# Refining a minibinder against an Acidobacteriota carbohydrate-binding domain-containing protein

The binder covers a patch of strands and loops where arginines lie among prolines and a tyrosine. This surface belongs to the target, a carbohydrate-binding domain-containing protein from an Acidobacteriota bacterium. All structures and binding effects described here are computed, and none is measured.

Target sequence, possibly a single domain: MAWLRWFSLGLLLGLSALSLWRRLDHSTQGIAADFVQQFENASLRRPDPDVFAVRDVSISGLSKPSITVQQPSRIAWDLTVPGNAWVEAELALQEAAWTLAGDGVLFRIGISFDGRYDELVTQVVNPFVLPDDRRWVPVVADLSPYAGRAVSLIFNTRPGLEGDNRDHDLAVWGAPRVATR

Starting binder, 93 residues: SRRRRRRRRRLLKRLLEERGVFLHETDFDFFFDYAYLYLEKIEDEEEVEELIREIVEVAAEAAKRGKNFEKMMSDVAKEMNEFMERYRRRRRR

Modelled complex:
Amino acid sequence: MAWLRWFSLGLLLGLSALSLWRRLDHSTQGIAADFVQQFENASLRRPDPDVFAVRDVSISGLSKPSITVQQPSRIAWDLTVPGNAWVEAELALQEAAWTLAGDGVLFRIGISFDGRYDELVTQVVNPFVLPDDRRWVPVVADLSPYAGRAVSLIFNTRPGLEGDNRDHDLAVWGAPRVATR
Amino acid sequence: SRRRRRRRRRLLKRLLEERGVFLHETDFDFFFDYAYLYLEKIEDEEEVEELIREIVEVAAEAAKRGKNFEKMMSDVAKEMNEFMERYRRRRRR
């Protein structure tokens, strides 16, 4: 009776430790590039460095290290694409933009190599028109086709659809990164 | 206005194509959106068209030299800054 209780407790503790170790290992080993941390290493920032800033941004109570941008903007990093890689980010407009009429923001992630450009992500976020956009909007693209290539990974924002309303461009790239699986 | 913005966008696209510069849609969108930050500050339409023609010439030369889009945009940005400096001097009075 006593031996069975000790054996069961030891197994539970061992399984819990293994589960925690796997979670910690997975979360720390899967980031090949953290573009907030590598902000100063961006290969370009258009139209001007001053339209970009690094800070924590909270959207609907969830805070993320982020790059805030104005429109239009283009920021890029040069890298060699690792195997089994994905580009990931969470998109948002800051709360001040949610009640301001406008076309929203078109977010694009693209990849350039050998003078070519492939579009990986295109997403309009418009929290004024769409209440479901009042959140971090996750985006992801598979980089496996580019594994081993030297590329430029390019993050673009522009005013949405017609591009006429640019008054309150509070766009955010939340935790932009390259992850490996 | 939206009508004036669309007219200027069509002009830029047409002039680039006349010079053999054919950009992917996303590159052209950035080119125009960036140029428009400068164009909207210019009061005289003749000067707007002059700037458009000058940046088309810069883009065409960059393309002729085999520059990628990012380097082309660097050259265009330099030209726009120089144009605005000259424009401000003319209107300082």
């Amino acid at each position: 009776m006593a031996w069975l209780r000790w054996f069961s407790l030891g197994l539970l503790l061992g399984l819990s430790a293994l589960s925690l170790w796997r979670r910690l290992d997975h979360s720390t080993q899967g980031i090949a590039a953290d573009f907030v941390q590598q902000f100063e290493n961006a290969s370009l920032r258009r139209p001007d460095p001053d339209v970009f800033a690094v800070r924590d941004v909270s959207i609907s109570g969830l805070s993320k290290p982020s790059i805030t941008v104005q429109q239009p903007s283009r920021i890029a990093w040069d890298l060699t694409v690792p195997g089994n890689a994905w580009v990931e980010a969470e998109l948002a407009l800051q709360e001040a933009a949610w009640t301001l009429a406008g076309d929203g923001v078109l977010f694009r992630i693209g990849i350039s190599f050998d003078g070519r450009y492939d579009e990986l992500v295109t997403q309009v976020v418009n929290p004024f028109v769409l209440p479901d956009d009042r959140r971090w909007v996750p985006v992801v693209a598979d980089l496996s086709p580019y594994a081993g290539r030297a590329v430029s990974l390019i993050f673009n924002t522009r005013p949405g659809l017609e591009g006429d309303n640019r008054d309150h461009d509070l766009a955010v790239w939340g935790a932009p990164r390259v992850a490996t699986r | 206005s939206r009508r004036r913005r669309r007219r200027r966008r069509r002009l830029l696209k047409r002039l680039l194509e006349e010079r053999g510069v054919f950009l992917h849609e996303t590159d052209f969108d950035f080119f125009f959106d960036y140029a428009y930050l400068y164009l909207e500050k210019i009061e005289d339409e003749e000067e707007v068209e002059e700037l458009i023609r000058e940046i088309v010439e810069v883009a065409a030369e960059a393309a002729k030299r085999g520059k990628n889009f990012e380097k082309m945009m660097s050259d265009v940005a330099k030209e726009m800054n120089e144009f605005m400096e000259r424009y401000r001097r003319r209107r300082r009075r």

The binder's second helix supplies most of the interface. Its Asp27, Asp29 and Asp33 form salt bridges with target Arg74, Arg108 and Arg158, while its Phe30 nestles among target Arg46, Pro72, Ser73 and Arg74. Each variant is built on the baseline, the best design so far, and compared with it.

## 1. Y34E and L37E

Y34E and L37E, in helix 2, are predicted to impair binding. In the baseline, binder Tyr34 rests on target Pro47 and hydrogen-bonds to its backbone, while binder Leu37 covers target Pro72. The variant cannot be placed reliably, but glutamates are plausibly poor partners for these nonpolar rings.

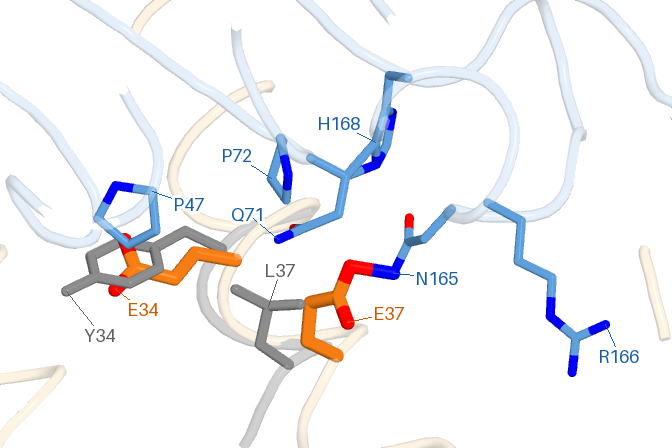
Y34E and L37E near target Pro47, Pro72 and Arg166, with old side chains gray, new ones orange and target residues blue. These views use one predicted model apiece and draw its polar contacts as dashes; the text goes by what most predictions agree on, which may be fewer bonds.

## 2. R6Q and D27Q

With R6Q and D27Q, computed binding goes down. Binder Arg6 only grazes target Glu162, whereas Asp27 pairs with target Arg74. Neutralizing the aspartate seems the likelier cost, though the variant's position is uncertain.

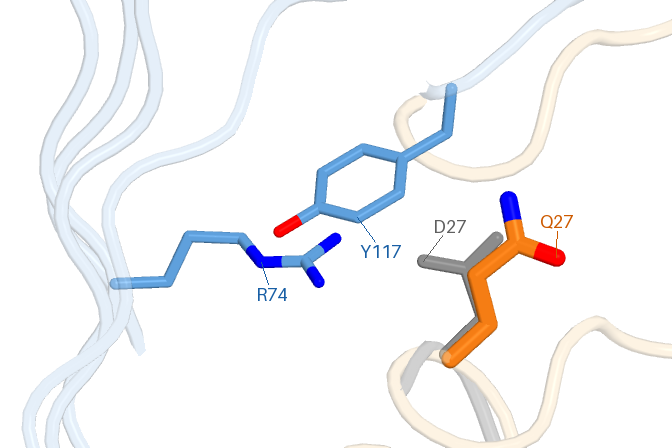
D27Q laid onto the baseline pose, beside target Arg74 and Tyr117.

## 3. L37K and E70M

L37K with E70M comes out behind in the prediction. Baseline Glu70, in helix 4, touches target Leu44 and forms a salt bridge with Arg74. No dependable pose emerges, but methionine cannot keep that bridge, and lysine may suit target Pro72 less well than leucine.

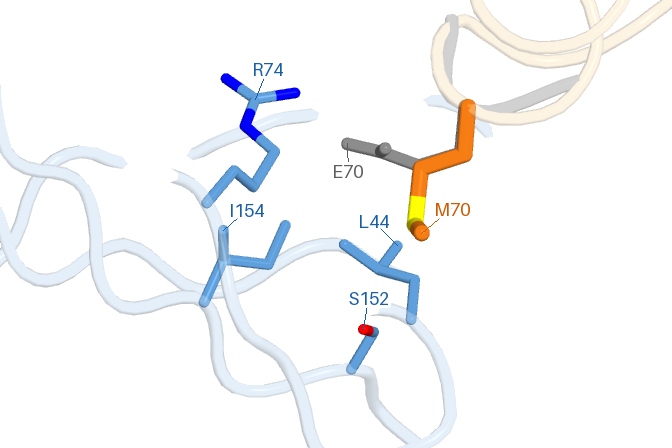
E70M overlaid on the baseline pose, near target Leu44 and Arg74.

## 4. T26F and V48A

T26F and V48A are expected to enhance affinity greatly. Binder Thr26, in helix 2, lies against target Arg108 and Tyr117. Phenylalanine spreads across target Arg108, Ile109, Gly110, Glu119, Ile154 and Asn156, and binder Ser74 gains a hydrogen bond to target Arg46. Position 48, in helix 3, makes no lasting contact either way, so the ring's wider coverage is the likelier cause, though it is not tested alone. Both edits enter the baseline.

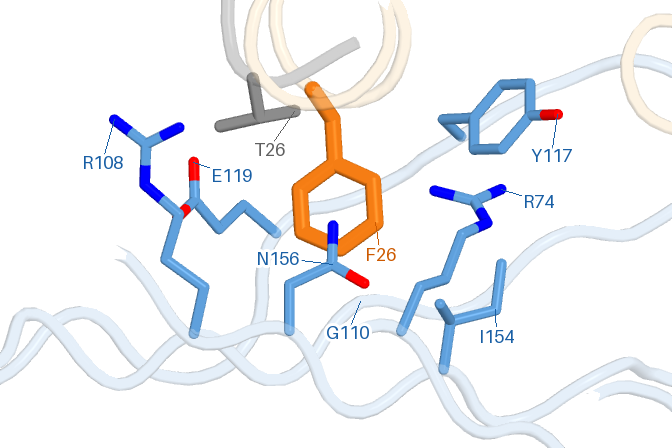
T26F among target Arg108, Tyr117, Glu119, Ile154 and Asn156.

## 5. R6K and M73F

Predicted affinity is much lower with R6K and M73F. Binder position 6 still only skims target Glu162. In helix 4, Phe73 presses on target Arg46, which methionine hardly reaches. Although other contacts also form, binder Leu37 leaves target Pro47 and binder Phe69 leaves target Arg74, suggesting that the ring unsettles the fit.

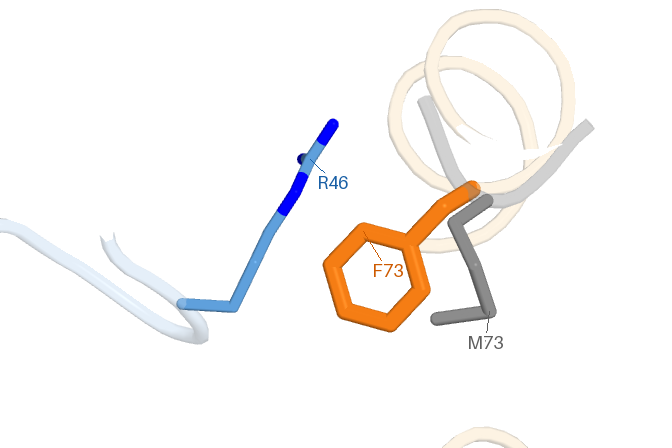
M73F beside target Arg46.

## 6. F30K and D33G

F30K and D33G send computed binding sharply down. Baseline Phe30 occupies the middle of the site, and Asp33 touches target Pro72 while pairing with Arg158. The variant has no trustworthy pose. Trading a ring and an acid for a positive charge and a helix-weakening glycine probably suits this arginine-rich surface badly.

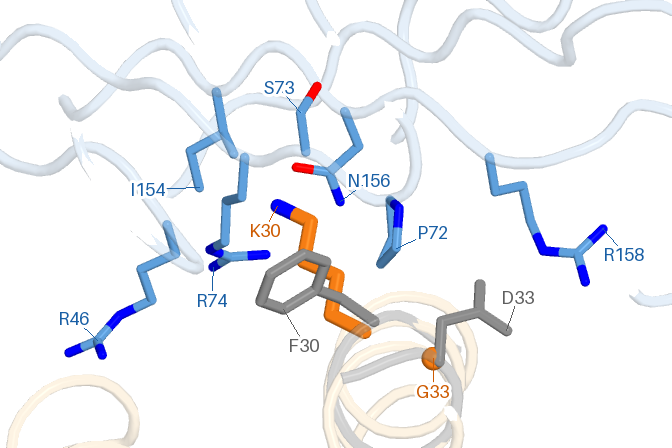
F30K and D33G laid onto the baseline pose, near target Arg46, Pro72, Arg74 and Arg158.

## 7. D29Y and F69Y

Together, D29Y and F69Y are predicted to impair binding severely. The first removes the acid paired with target Arg108, and the second adds a hydroxyl to the helix 4 ring lying against target Arg74. Either could matter, and the modelled complex is too uncertain to show new contacts.

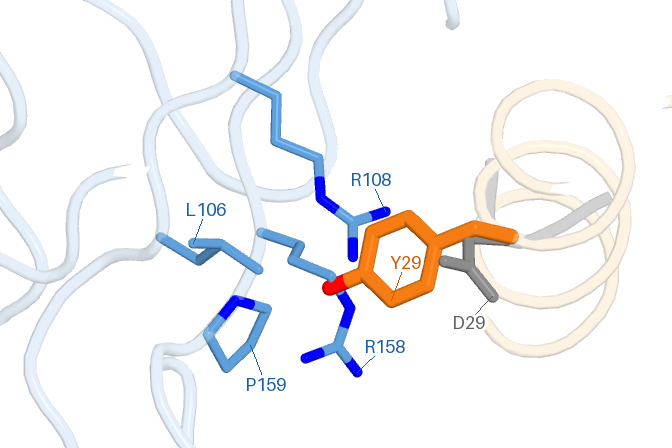
D29Y superimposed on the baseline pose, near target Arg108 and Arg158.

## 8. L37I and F69I

The variant carrying L37I and F69I has lower predicted affinity. Binder Ile37 keeps leucine's contacts with target Pro47 and Pro72, but Ile69 gives up target Arg74 and merely brushes Tyr117. Binder Phe26 also loses target Glu119. A flat ring at 69 may fit the arginine better than a branched chain.

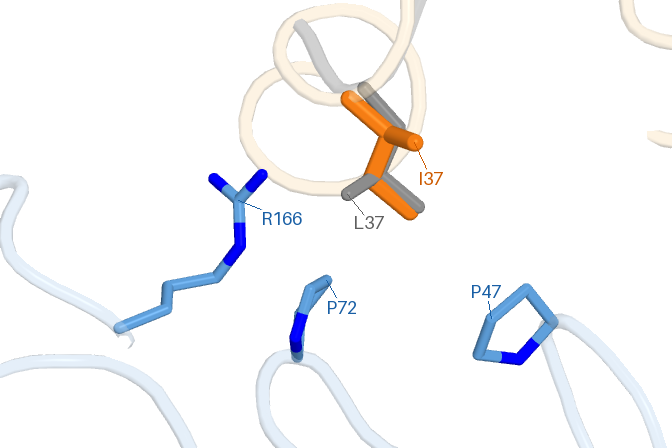
L37I near target Pro47 and Pro72.

## 9. H24Y and F26A

H24Y with F26A comes out ahead in the prediction. In a binder loop, His24 touches target Tyr117, and tyrosine extends that contact to Arg116. Ala26 surrenders the phenylalanine's broad footprint and sits against target Arg108 and Tyr117. Binder Glu25 gains a salt bridge to Arg108, despite approaching the like-charged target Glu119, and binder Arg5 meets target Gly163. A small residue at 26 may let its neighbours settle closer, but neither edit can be credited alone. Both are carried forward.

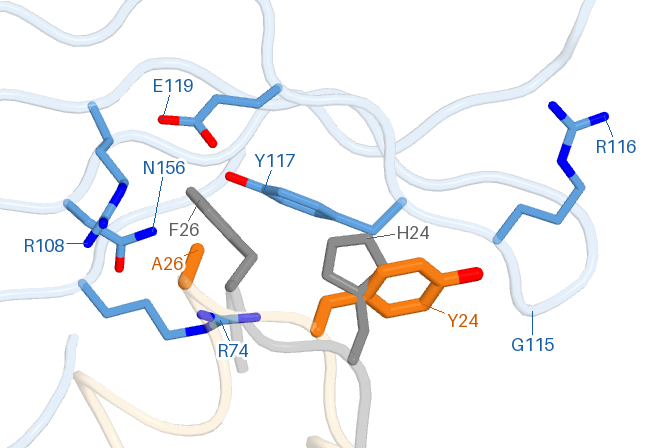
H24Y and F26A near target Arg108, Arg116 and Tyr117.

## 10. R2Y and L37V

R2Y and L37V are expected to reduce affinity substantially. In helix 1, position 2 trades a salt bridge with target Asp164 for contact with Glu162. Binder Val37 loses target Pro47 and scarcely reaches Pro72. Salt bridges from binder Arg6 to target Glu162 and from binder Glu40 to target Arg166 also vanish, so both charge pairing and nonpolar contact probably suffer.

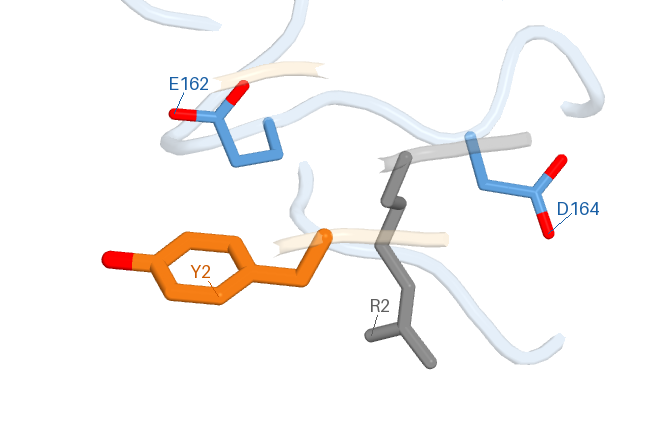
R2Y beside target Glu162 and Asp164.

## 11. Y36I and S74D

Computed binding goes up with Y36I and S74D. In helix 4, binder Asp74 replaces serine's hydrogen bond to target Arg46 with a salt bridge. In helix 2, Ile36 drops tyrosine's faint contact with target Arg166. Binder Glu25 no longer crowds target Glu119, though Leu37 slips off target Pro47. The new charge pair is a plausible explanation, and both edits join the baseline.

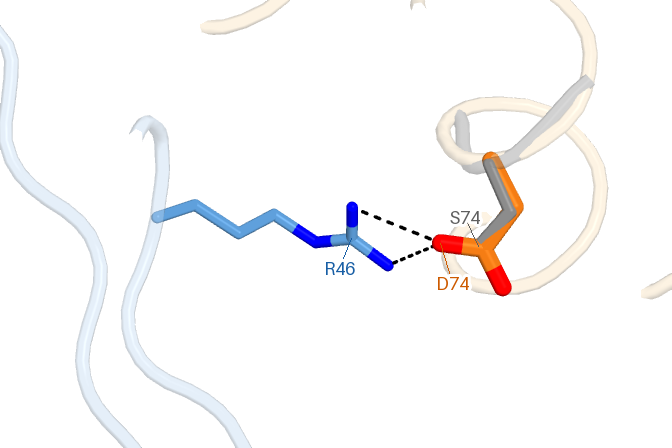
S74D beside target Arg46.

## 12. Y24F and L37D

Y24F with L37D falls far behind in the prediction. Binder Phe24 retains contact with target Arg116 and Tyr117, whereas Asp37 abandons target Pro72, making it the stronger suspect. Binder Arg2 also loses target Glu162, and a new hydrogen bond from the binder's Ala26 backbone to target Arg74 apparently cannot compensate.

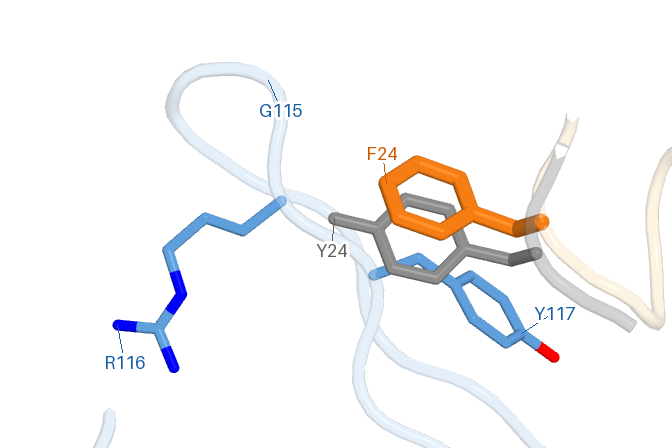
Y24F near target Arg116 and Tyr117.

## 13. A26Y and D29W

After A26Y and D29W, predicted affinity is far lower. Binder Tyr26 adds contact with target Arg74 and a hydrogen bond to Asn156, while Trp29 stays against target Arg158. However, target Arg108 loses its salt bridges to binder positions 25 and 29, and binder Tyr24 leaves target Arg116 and Tyr117. The added bulk seems to displace more than it supplies.

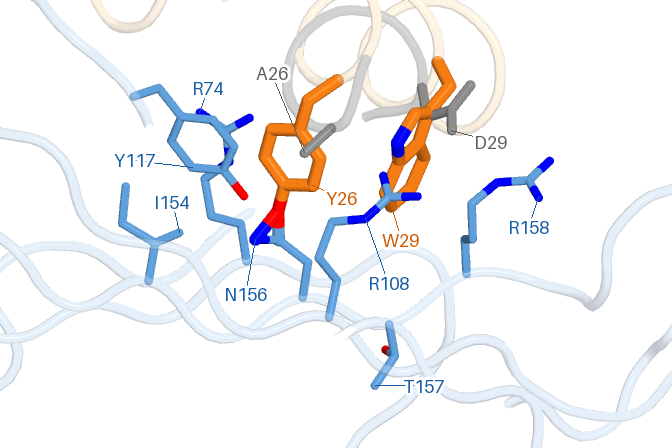
A26Y and D29W among target Arg74, Arg108, Asn156 and Arg158.

## 14. Y34S and E40L

Y34S and E40L, both in helix 2, are predicted to impair binding. Position 40 has no persistent contact before or after. Serine at 34 loses tyrosine's hold on target Pro47 and only grazes Pro72, and binder Phe30 loses Pro47 too. Uncovering that proline is the likely cost.

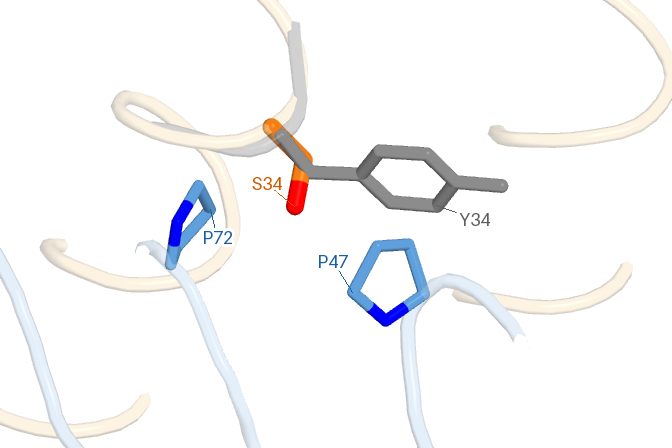
Y34S near target Pro47 and Pro72.

## 15. A26L and M73L

With A26L and M73L, computed binding goes down steeply. Binder Leu26 adds contact with target Asn156, and Leu73 leans more firmly on target Arg46. Meanwhile, binder Arg2 and Phe30 lose target Glu162 and Pro47, respectively. These modest shifts do not readily explain so large a drop.

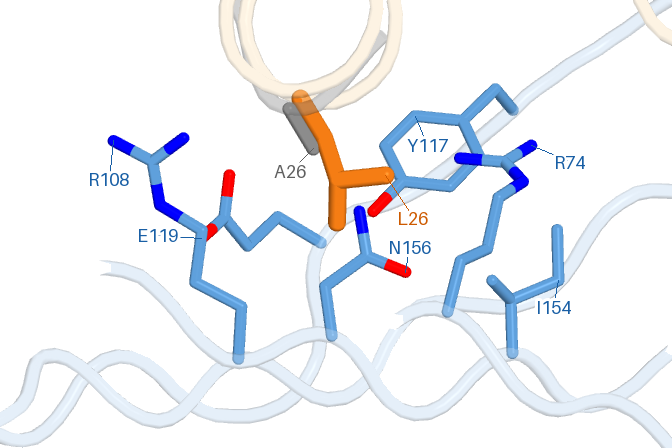
A26L near target Arg108, Tyr117 and Asn156.

## What this target wants from a binder

The best design is variant 11, which carries H24Y, T26A, Y36I, V48A and S74D relative to the start. Its predicted affinity is far higher than the starting binder's, and its interface is modelled with confidence.

Final binder: SRRRRRRRRRLLKRLLEERGVFLYEADFDFFFDYAILYLEKIEDEEEAEELIREIVEVAAEAAKRGKNFEKMMDDVAKEMNEFMERYRRRRRR

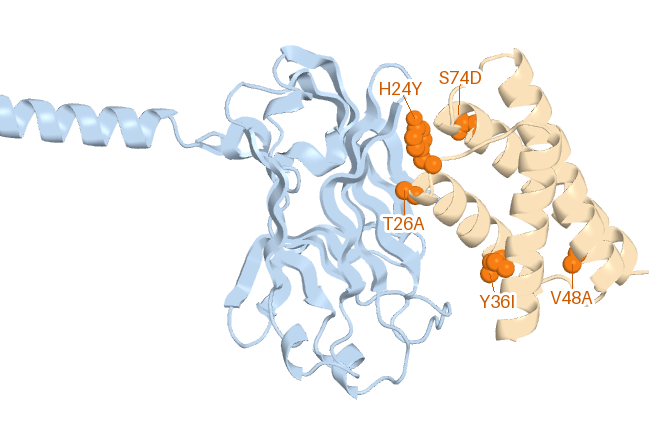
The final complex, with the target pale blue, the binder pale orange and side chains that differ from the start as orange spheres.

The predictions favor acids facing the target's arginines: binder Glu25 and Asp29 for Arg108, Asp27 and Glu70 for Arg74, Asp33 for Arg158, and Glu70 and Asp74 for Arg46. At the edge the charges reverse, with binder Arg2 and Arg6 meeting target Asp103 and Glu162.

They also favor aromatic rings at binder positions 30, in the centre of the site, 34, on target Pro47, 69, on target Arg74, and 24, on target Arg116 and Tyr117. Leucine at binder position 37 covers target Pro72, and every variant replacing it falls behind. Binder position 26 appears to depend on context: phenylalanine does well alongside His24, but alanine with Tyr24 does better.

Because the edits come in pairs, these preferences remain inferences. The predictions argue against removing paired acids, placing charged or short side chains over the prolines, and replacing binder Met73 with hydrophobic residues that press on target Arg46.